# Substitutions in a minibinder against a VWFA domain-containing protein

The target is a VWFA domain-containing protein from Pseudomonadota.

Target sequence: MRRSIQVLRSFAFTCLALSAALPAHAGLTNDVPSCYAANKIAPPQAPYDQLIYVLIDQTVLLDATLQKSVLDNVQSMLKAGTKFVIAEFSAFSQGHYLNVLHTGVIERPIPPAEEGNVVMSRLRDFHTCMLQQLVYGQRLAVATTAQVLKSGTSNLDQSDILMALKSVSPAVAQEKVARKLVFVVTDGLENSSVTSFYARNAVRHINPDVELKKAQDNNLFGDFGSARIYVLGTGVMQPAANGSTSARNGYRDPKTLLDLKQFWSGYFSRSNARLVEFGEPALLEPLSW

Starting binder sequence: MLKFFLVLFIHPGGMGEFVLEAPDEAAARRRAAEILEREYPGEEITINVVEVRSPADLDRPLPDGAGSRRYLADYANVRRLR

Folding the sequences together gives this model.
Amino acid sequence: MRRSIQVLRSFAFTCLALSAALPAHAGLTNDVPSCYAANKIAPPQAPYDQLIYVLIDQTVLLDATLQKSVLDNVQSMLKAGTKFVIAEFSAFSQGHYLNVLHTGVIERPIPPAEEGNVVMSRLRDFHTCMLQQLVYGQRLAVATTAQVLKSGTSNLDQSDILMALKSVSPAVAQEKVARKLVFVVTDGLENSSVTSFYARNAVRHINPDVELKKAQDNNLFGDFGSARIYVLGTGVMQPAANGSTSARNGYRDPKTLLDLKQFWSGYFSRSNARLVEFGEPALLEPLSW
Amino acid sequence: MLKFFLVLFIHPGGMGEFVLEAPDEAAARRRAAEILEREYPGEEITINVVEVRSPADLDRPLPDGAGSRRYLADYANVRRLR
């Protein structure tokens, strides 16, 4: 750790680096420096009014086209007034179904009617900071998402999707913002101690009502606080470890995908959310607020 | 084998980024600290390091009016990405 020295960078601008002295605990607190704090401007009561929660299933491999689609969609949602969370889950984290990698706030700008309360040179520095913050936030979120997508593996036999979603839901519900979006990257194929959407190494035809009852009986519904849900990655064919034709053919059946969608739509509806799109595997429409 | 890392940093003068190659994250952090000590001697700098598959993962549109690539001096080892 280096001793702090106040050295002016690039001459004309004195950006006070108050946030640069903070201890870094990646993923648990805001990882994006505040432009209000850095410029000694009182922050607004609500520095953001939108939340995007990106949740990535580590048990699914996406091809390059799907990975690009995920990254493009995440970046497009990251505008001023947005909080982002990038998280992953898998079955192999003992007692840790969820790992939050980064959280960041891209702050709302000063309302034009209130800019007169700020000295012109400080306001200019603030506007420069806001452009830097937007790039910083987008780079952090997109690069983190890309790293998580690269780290995915088909070697895992279990996927605790229901428990991961239940675990995420309080963090989403507690956000008091006008717009909440949860972007879930998964194949939607639960394989846990509660239930399995597989039989004989193949994707089975599920009965949505039976599976929803299992979720009820095991207390696996969450509360997403009226969030909009997008799912990307259903119908993705994983490389079969033993080359099973039966596993591949089961997932190609349109009835199987329809019943999977009906299950997830019911799950989110009972979890105080709305499934906006169920990508099979890609989204037909980009993420939107 | 060398991997690519995005370095995001915060110093008293602002926020910046660059890309470097290193065998692992720990090596990337050490190399980033060396570069940043040279560029900003004695400053307290916070670093976030994220492995990227290739520099192309970062070849994405910047927001209109963004100047992020201008507030970091060129780093010779990764000058094409900045």
């Amino acid at each position: 750790m280096r001793r702090s020295i106040q050295v002016l960078r690039s001459f004309a601008f004195t950006c006070l680096a108050l946030s640069a002295a903070l201890p870094a605990h990646a993923g648990l607190t805001n990882d994006v420096p505040s432009c209000y704090a850095a410029n000694k401007i009182a922050p607004p009561q609500a520095p953001y009014d939108q939340l995007i929660y990106v949740l990535i299933d580590q048990t699914v491999l996406l091809d390059a086209t799907l990975q690009k689609s995920v990254l493009d969609n995440v970046q497009s949602m990251l505008k001023a007034g947005t909080k982002f969370v990038i998280a992953e889950f898998s079955a192999f984290s003992q007692g840790h179904y969820l790992n939050v990698l980064h959280t960041g706030v891209i702050e709302r700008p000063i309302p034009p009617a209130e800019e007169g309360n700020v000295v012109m040179s400080r306001l200019r520095d603030f506007h420069t900071c806001m452009l830097q913050q937007l790039v910083y936030g987008q780079r952090l979120a997109v690069a983190t998402t890309a790293q998580v997508l690269k780290s995915g593996t088909s070697n895992l036999d279990q996927s605790d999707i229901l428990m991961a979603l239940k675990s995420v839901s309080p963090a989403v519900a507690q956000e008091k913002v006008a717009r909440k979006l949860v972007f879930v990257v998964t194949d939607g194929l639960e394989n846990s101690s509660v239930t399995s959407f597989y039989a004989r190494n193949a994707v089975r035809h599920i009965n949505p009502d039976v599976e929803l009852k299992k979720a009820q009986d095991n207390n696996l519904f969450g509360d997403f606080g009226s969030a909009r849900i997008y799912v990307l990655g259903t119908g993705v064919m994983q490389p079969a470890a033993n080359g099973s034709t039966s596993a591949r053919n089961g997932y190609r059946d349109p009835k199987t995908l329809l019943d999977l969608k009906q299950f997830w739509s019911g799950y989110f509806s009972r979890s105080n959310a709305r499934l906006v799109e169920f990508g099979e595997p890609a989204l037909l429409e980009p993420l939107s607020w | 084998m060398l991997k690519f890392f995005l370095v995001l940093f915060i110093h008293p003068g602002g926020m910046g980024e660059f890309v470097l190659e290193a065998p692992d994250e720990a090596a990337a952090r050490r190399r980033a600290a060396e570069i940043l000590e040279r560029e900003y001697p004695g400053e307290e700098i916070t670093i976030n390091v994220v492995e990227v598959r290739s520099p192309a993962d970062l070849d994405r549109p910047l927001p209109d009016g963004a100047g992020s690539r201008r507030y970091l001096a060129d780093y010779a080892n990764v000058r094409r990405l900045r």

Every structure and binding outcome here is a computed prediction, and none has been measured.

## 1. Glu17Gln and Glu44Pro

Glu17, on the binder's second strand, lies against target Arg139 and forms a salt bridge with it. Binder loop residue Glu44 has no steady target contact.

Predicted affinity falls relative to the start, and the mutant cannot be placed confidently on the target. Losing the charge pair is a plausible cause, although proline could also strain the loop.

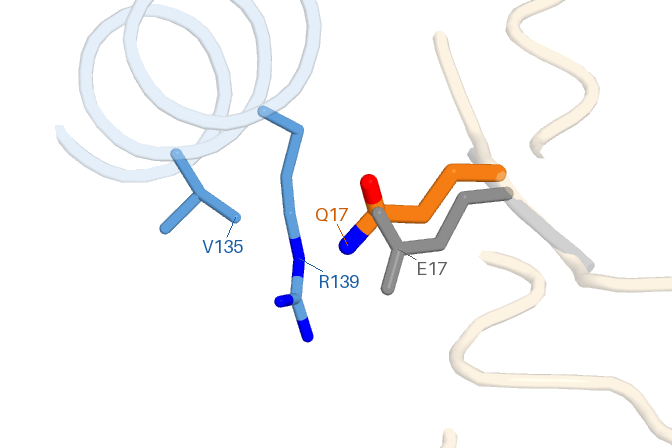
Glu17Gln overlaid on the earlier pose, with the old side chain gray, the new one orange, and target Val135 and Arg139 blue. Throughout, dashed lines are the polar contacts of just the one model drawn; the description keeps to bonds found in a majority of the models.

## 2. Glu17Trp, Gly65Leu and Tyr71Thr

Tryptophan replaces the binder glutamate paired with target Arg139. In the binder's loop, Gly65 grazes target Leu131, and Tyr71 rests on target Gln132.

This mutant ranks lower than the start and has no reliable bound arrangement. Tryptophan, like glutamine, cannot form the salt bridge, but either loop substitution may share the blame.

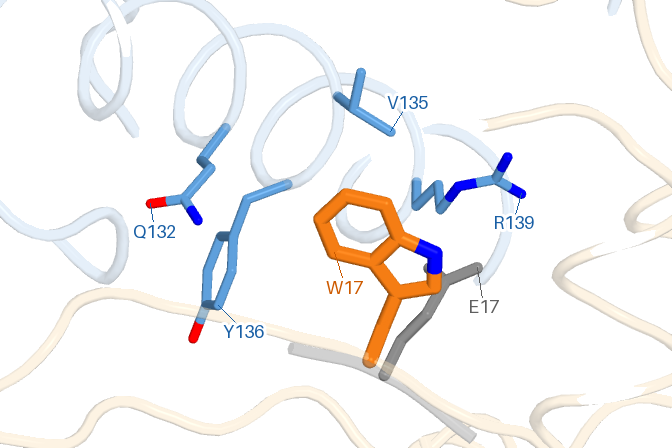
Glu17Trp beside target Gln132, Val135, Tyr136 and Arg139.

## 3. Met15Leu

Binder Met15 reaches from the second strand to target Pro33, Gln132, Gln133 and Tyr136.

The single substitution brings a predicted loss and leaves the binder's placement uncertain. Both side chains are hydrophobic, so shape probably matters: flexible, unbranched methionine may fit where the shorter, forked leucine cannot.

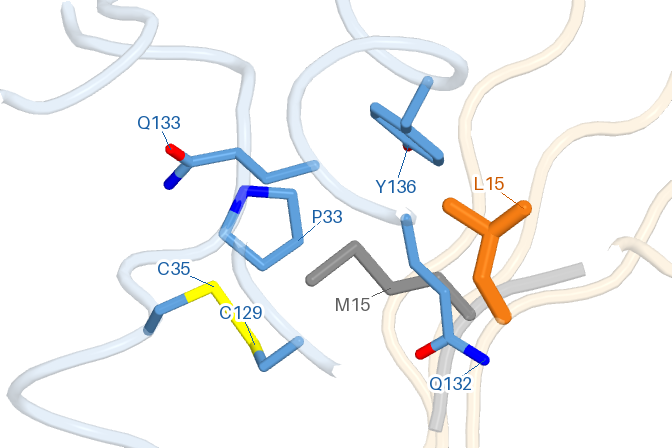
Met15Leu among target residues including Pro33, Gln132, Gln133 and Tyr136.

## 4. Asn48Val and Arg60Asp

Asn48, on the binder's third strand, hydrogen-bonds to target Tyr136. Binder loop residue Arg60 lies against target Leu71 and Val142, forms a salt bridge with Asp72 and hydrogen-bonds to Gln75.

The pair ranks lower than the start, with no trustworthy model of the complex. Valine's side chain cannot hydrogen-bond, and aspartate would bring negative charge near target Asp72. Either could account for the loss.

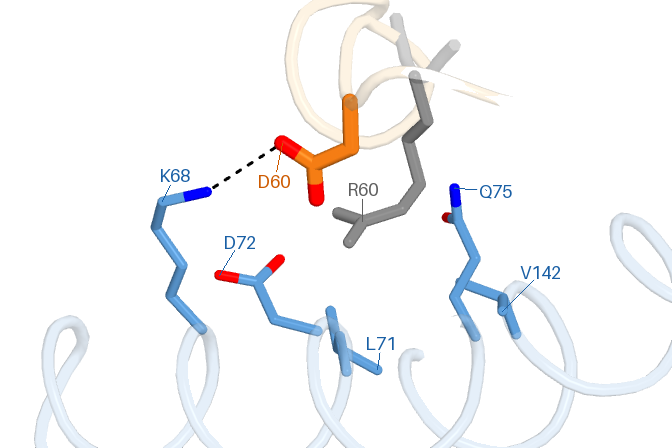
Arg60Asp with target Lys68, Leu71, Asp72, Gln75 and Val142.

## 5. Gly14Ser, Thr46Ser and Asn48Asp

All three substitutions lie in binder strands. Gly14 brushes target Gln132, Thr46 has no steady partner, and Asn48 hydrogen-bonds to target Tyr136.

Predicted affinity falls, so the start remains the running best. The new contacts cannot be assigned with confidence. A charge at position 48 may be unwelcome near target Asp31 and Leu140, but its effect is not separated from that of the serines.

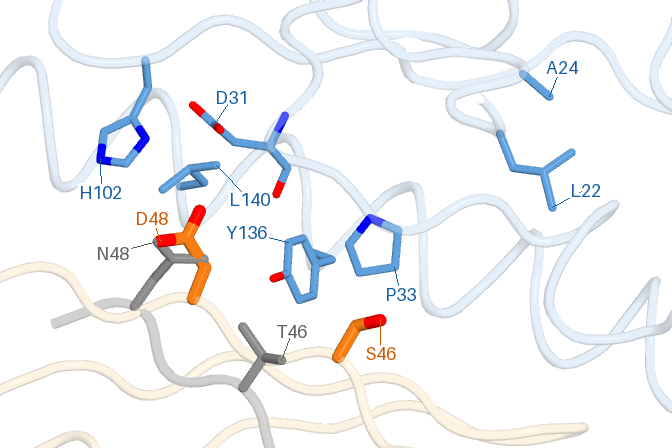
Asn48Asp and Thr46Ser with target residues including Asp31, His102, Tyr136 and Leu140.

## 6. Asp64Glu, Arg69Phe and Tyr71Asn

In the binder's loop, Asp64 grazes target Leu131, Arg69 makes no lasting contact, and Tyr71 leans on target Gln132.

The predicted gain is large, and this mutant becomes the running best. Phe69 settles against target Gln132, Val135 and Tyr136, while Glu64 still only grazes Leu131 and Asn71 has no steady partner. The binder shifts, bringing its Asn48 against target Leu140 and its Asp57 against target Lys150. Its Ser68 gains a backbone hydrogen bond to target Gln132.

An aromatic ring covering a largely nonpolar patch of helix is an appealing explanation, though the gain belongs to the three substitutions together.

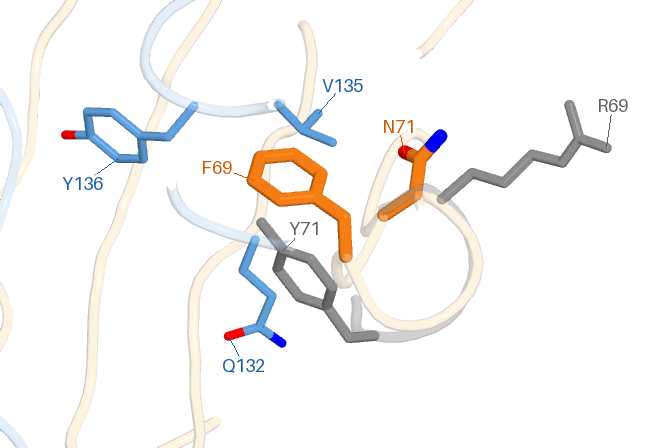
Arg69Phe and Tyr71Asn near target Gln132, Val135 and Tyr136, with the old binder overlaid on the new pose.

## 7. Leu6Gly, Asp57Met and Phe69His

On the binder's first strand, Leu6 lightly touches target Arg139 and Ala143. In its loop, Asp57 forms a salt bridge with target Lys150, and Phe69 covers target Gln132, Val135 and Tyr136.

Predicted affinity falls sharply, and no dependable pose emerges. Each substitution has a possible cost: glycine may loosen the strand, methionine removes a charge pair, and histidine offers a smaller, more polar ring.

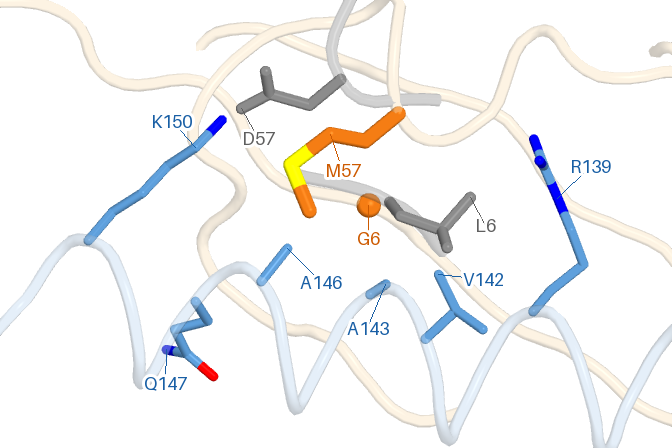
Asp57Met and Leu6Gly overlaid on the earlier pose, near target residues including Arg139, Ala143 and Lys150.

## 8. Glu17Trp and Glu64Gln

In the running best, binder Glu17 pairs with target Arg139, while binder Glu64 skims target Leu131.

The mutant ranks far lower, and its position on the target is unresolved. Every mutant so far that removes the charge at 17 loses ground. This suggests that the salt bridge matters, although each also carries other substitutions.

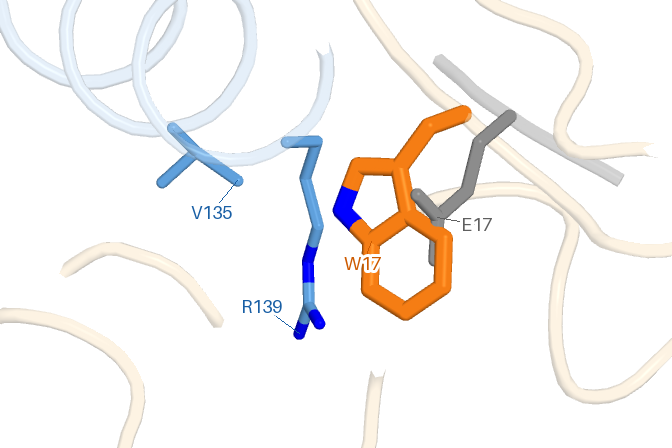
Glu17Trp next to target Val135 and Arg139.

## 9. Glu44Leu and Glu51Lys

Binder Glu44 sits in a loop without a steady target partner, and Glu51, on the third strand, just reaches target Gln147.

Predicted affinity rises, and both substitutions join the running best. Leu44 also lacks a steady partner, and Lys51 only grazes Gln147. The pose shifts, and binder Asp57 stops packing against target Lys150. These contacts do not explain the gain.

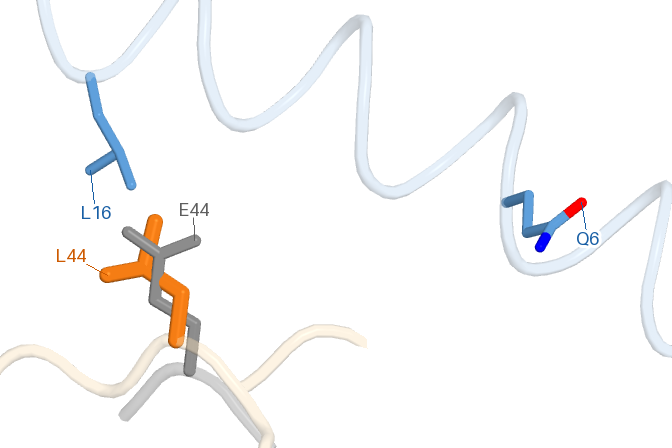
Glu44Leu with target Gln6 and Leu16.

## 10. Arg60Phe and Ser68Asp

Binder Arg60 touches target Leu71 and Val142 and makes polar links to Asp72 and Gln75. Binder Ser68 has a backbone hydrogen bond to target Gln132.

Predicted affinity is essentially unchanged, and the running best stays. In a shifted pose, Phe60 lies against target Arg139, Val142, Ala143 and Ala146, while Asp68 has no steady contact. Binder Asp57 replaces Arg53 in packing against target Lys150. The ring's new contacts may offset the lost polar bonds.

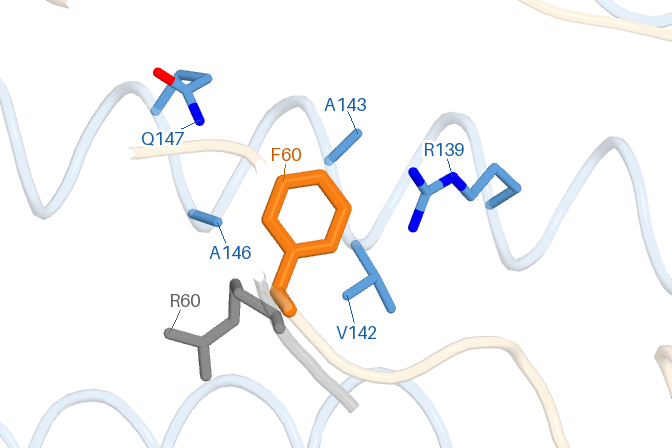
Arg60Phe near target Arg139, Val142, Ala143, Ala146 and Gln147, with the old binder overlaid on the new pose.

## 11. Asn48Val and Val50Ile

Binder Asn48 now hydrogen-bonds to target Tyr136 and the backbone of Asp31, and rests against Leu140. Its strand neighbor Val50 contacts target Ala143 and Gln147.

A large predicted loss follows. The binder shifts, Val48 keeps only a glancing contact with Tyr136, and Ile50 sits against Leu140 and Ala143. Losing asparagine's hydrogen bonds is a likely cause, consistent with the earlier valine and aspartate mutants, though the bulkier isoleucine may contribute.

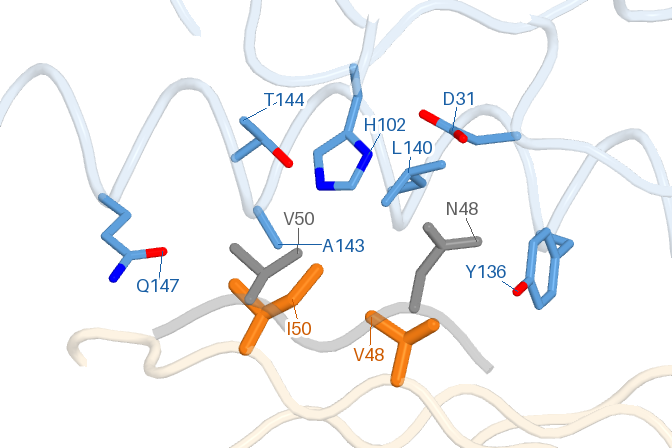
Val50Ile and Asn48Val with target residues including Asp31, Tyr136, Leu140, Ala143 and Gln147.

## 12. Ile10Ala

Ile10, on the binder's first strand, rests against Pro33 in a target loop.

The mutant ranks higher and becomes the running best. Ala10 still contacts Pro33, the pose shifts, and binder Asp57 again packs against target Lys150. The smaller side chain may let the binder seat itself better without giving up the local contact.

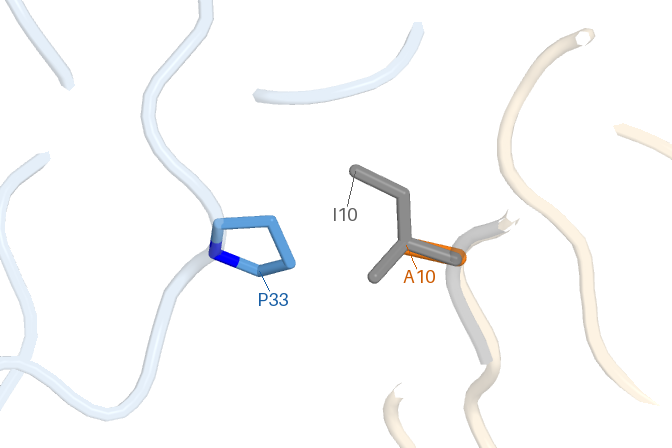
Ile10Ala beside target Pro33.

## 13. Lys51Glu and Arg60Phe

Binder Lys51 skims target Gln147. Binder Arg60 lies against target Leu71 and Val142, pairs with Asp72, and hydrogen-bonds to Gln75 and the Leu71 backbone.

The result is a predicted loss. Glu51 touches target Gln147 and Lys150 only lightly, and Phe60 packs against Val142 alone. The ring finds less surface than in mutant 10, perhaps too little to compensate for arginine's polar bonds.

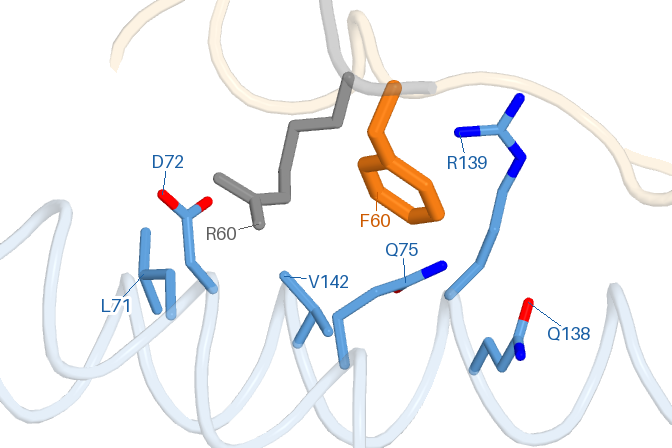
Arg60Phe with target residues including Leu71, Asp72, Gln75 and Val142.

## 14. Leu8Pro and Gly14Ser

Leu8, on the binder's first strand, nestles against target Tyr136, Arg139 and Leu140 and makes a backbone hydrogen bond to Tyr136. Binder Gly14 brushes target Gln132.

This mutant ranks far lower and yields no convincing pose. Proline lacks a backbone NH and fits strands poorly, so it probably disrupts the sheet and its packing against the target. Gly14Ser, also present in mutant 5, may add to the loss.

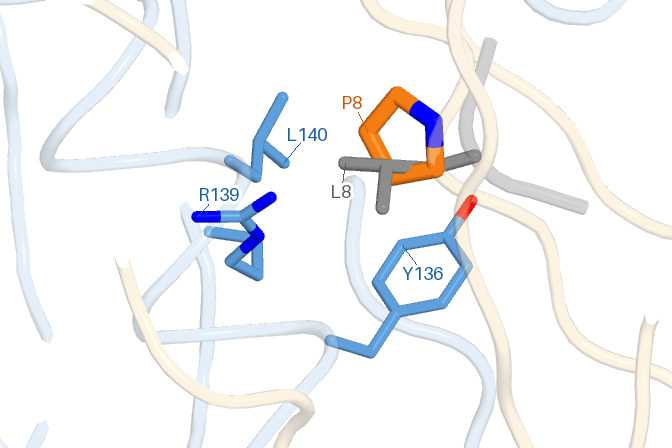
Leu8Pro overlaid on the earlier pose, beside target Tyr136, Arg139 and Leu140.

## 15. Lys51Glu

Binder Lys51, in marginal contact with target Gln147, returns to glutamate with no other substitution.

Predicted affinity holds about level, and the running best is kept. Glu51 grazes Gln147 as well, while binder Asp57 loses its packing against target Lys150. The charge at 51 seems to matter little. By inference, Arg60Phe is the likelier cause of the loss in mutant 13, and Glu44Leu of the gain in mutant 9.

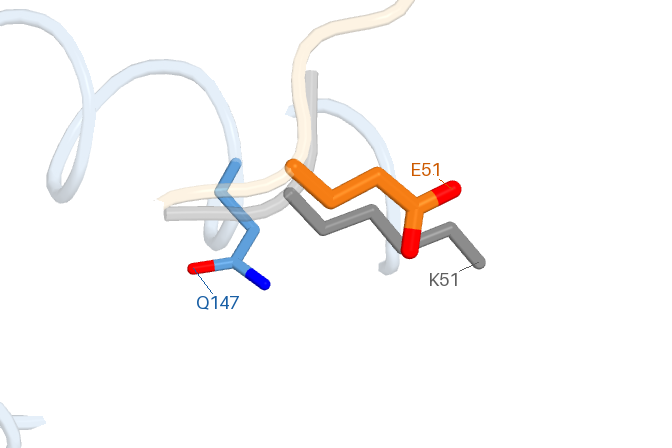
Lys51Glu beside target Gln147.

## What this target wants from a binder

The overall best is mutant 12, which ranks far higher than the start and has a confidently predicted interface. It carries Ile10Ala, Glu44Leu, Glu51Lys, Asp64Glu, Arg69Phe and Tyr71Asn.

Final binder sequence: MLKFFLVLFAHPGGMGEFVLEAPDEAAARRRAAEILEREYPGELITINVVKVRSPADLDRPLPEGAGSFRNLADYANVRRLR

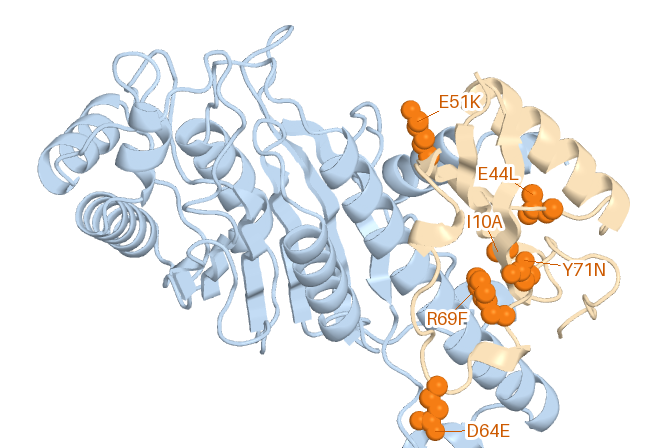
The final complex, with the target pale blue, the binder pale orange, and side chains that differ from the start as orange spheres.

The predictions favor nonpolar cover along the target helix from Gln132 to Gln147, supplied by binder Leu8, Met15, Val50 and an aromatic Phe69. Single substitutions give the clearest evidence on shape: methionine is preferred to leucine at 15, and alanine to isoleucine at 10, opposite target Pro33.

Around this core, they favor matched polar partners: an acid at binder 17 for target Arg139, asparagine at 48 for target Tyr136 and the Asp31 backbone, and arginine at 60 for target Asp72 and Gln75. Binder position 51 accepts either charge, and leucine at 44 appears helpful for reasons the contacts do not reveal.

The predictions disfavor removing the charge at 17, replacing the amide at 48, placing an acid at 60, and putting proline or glycine in place of the first-strand leucines at 6 and 8. These warnings rest on combined substitutions, as does the observation that phenylalanine at 60 breaks even only where it finds broader packing.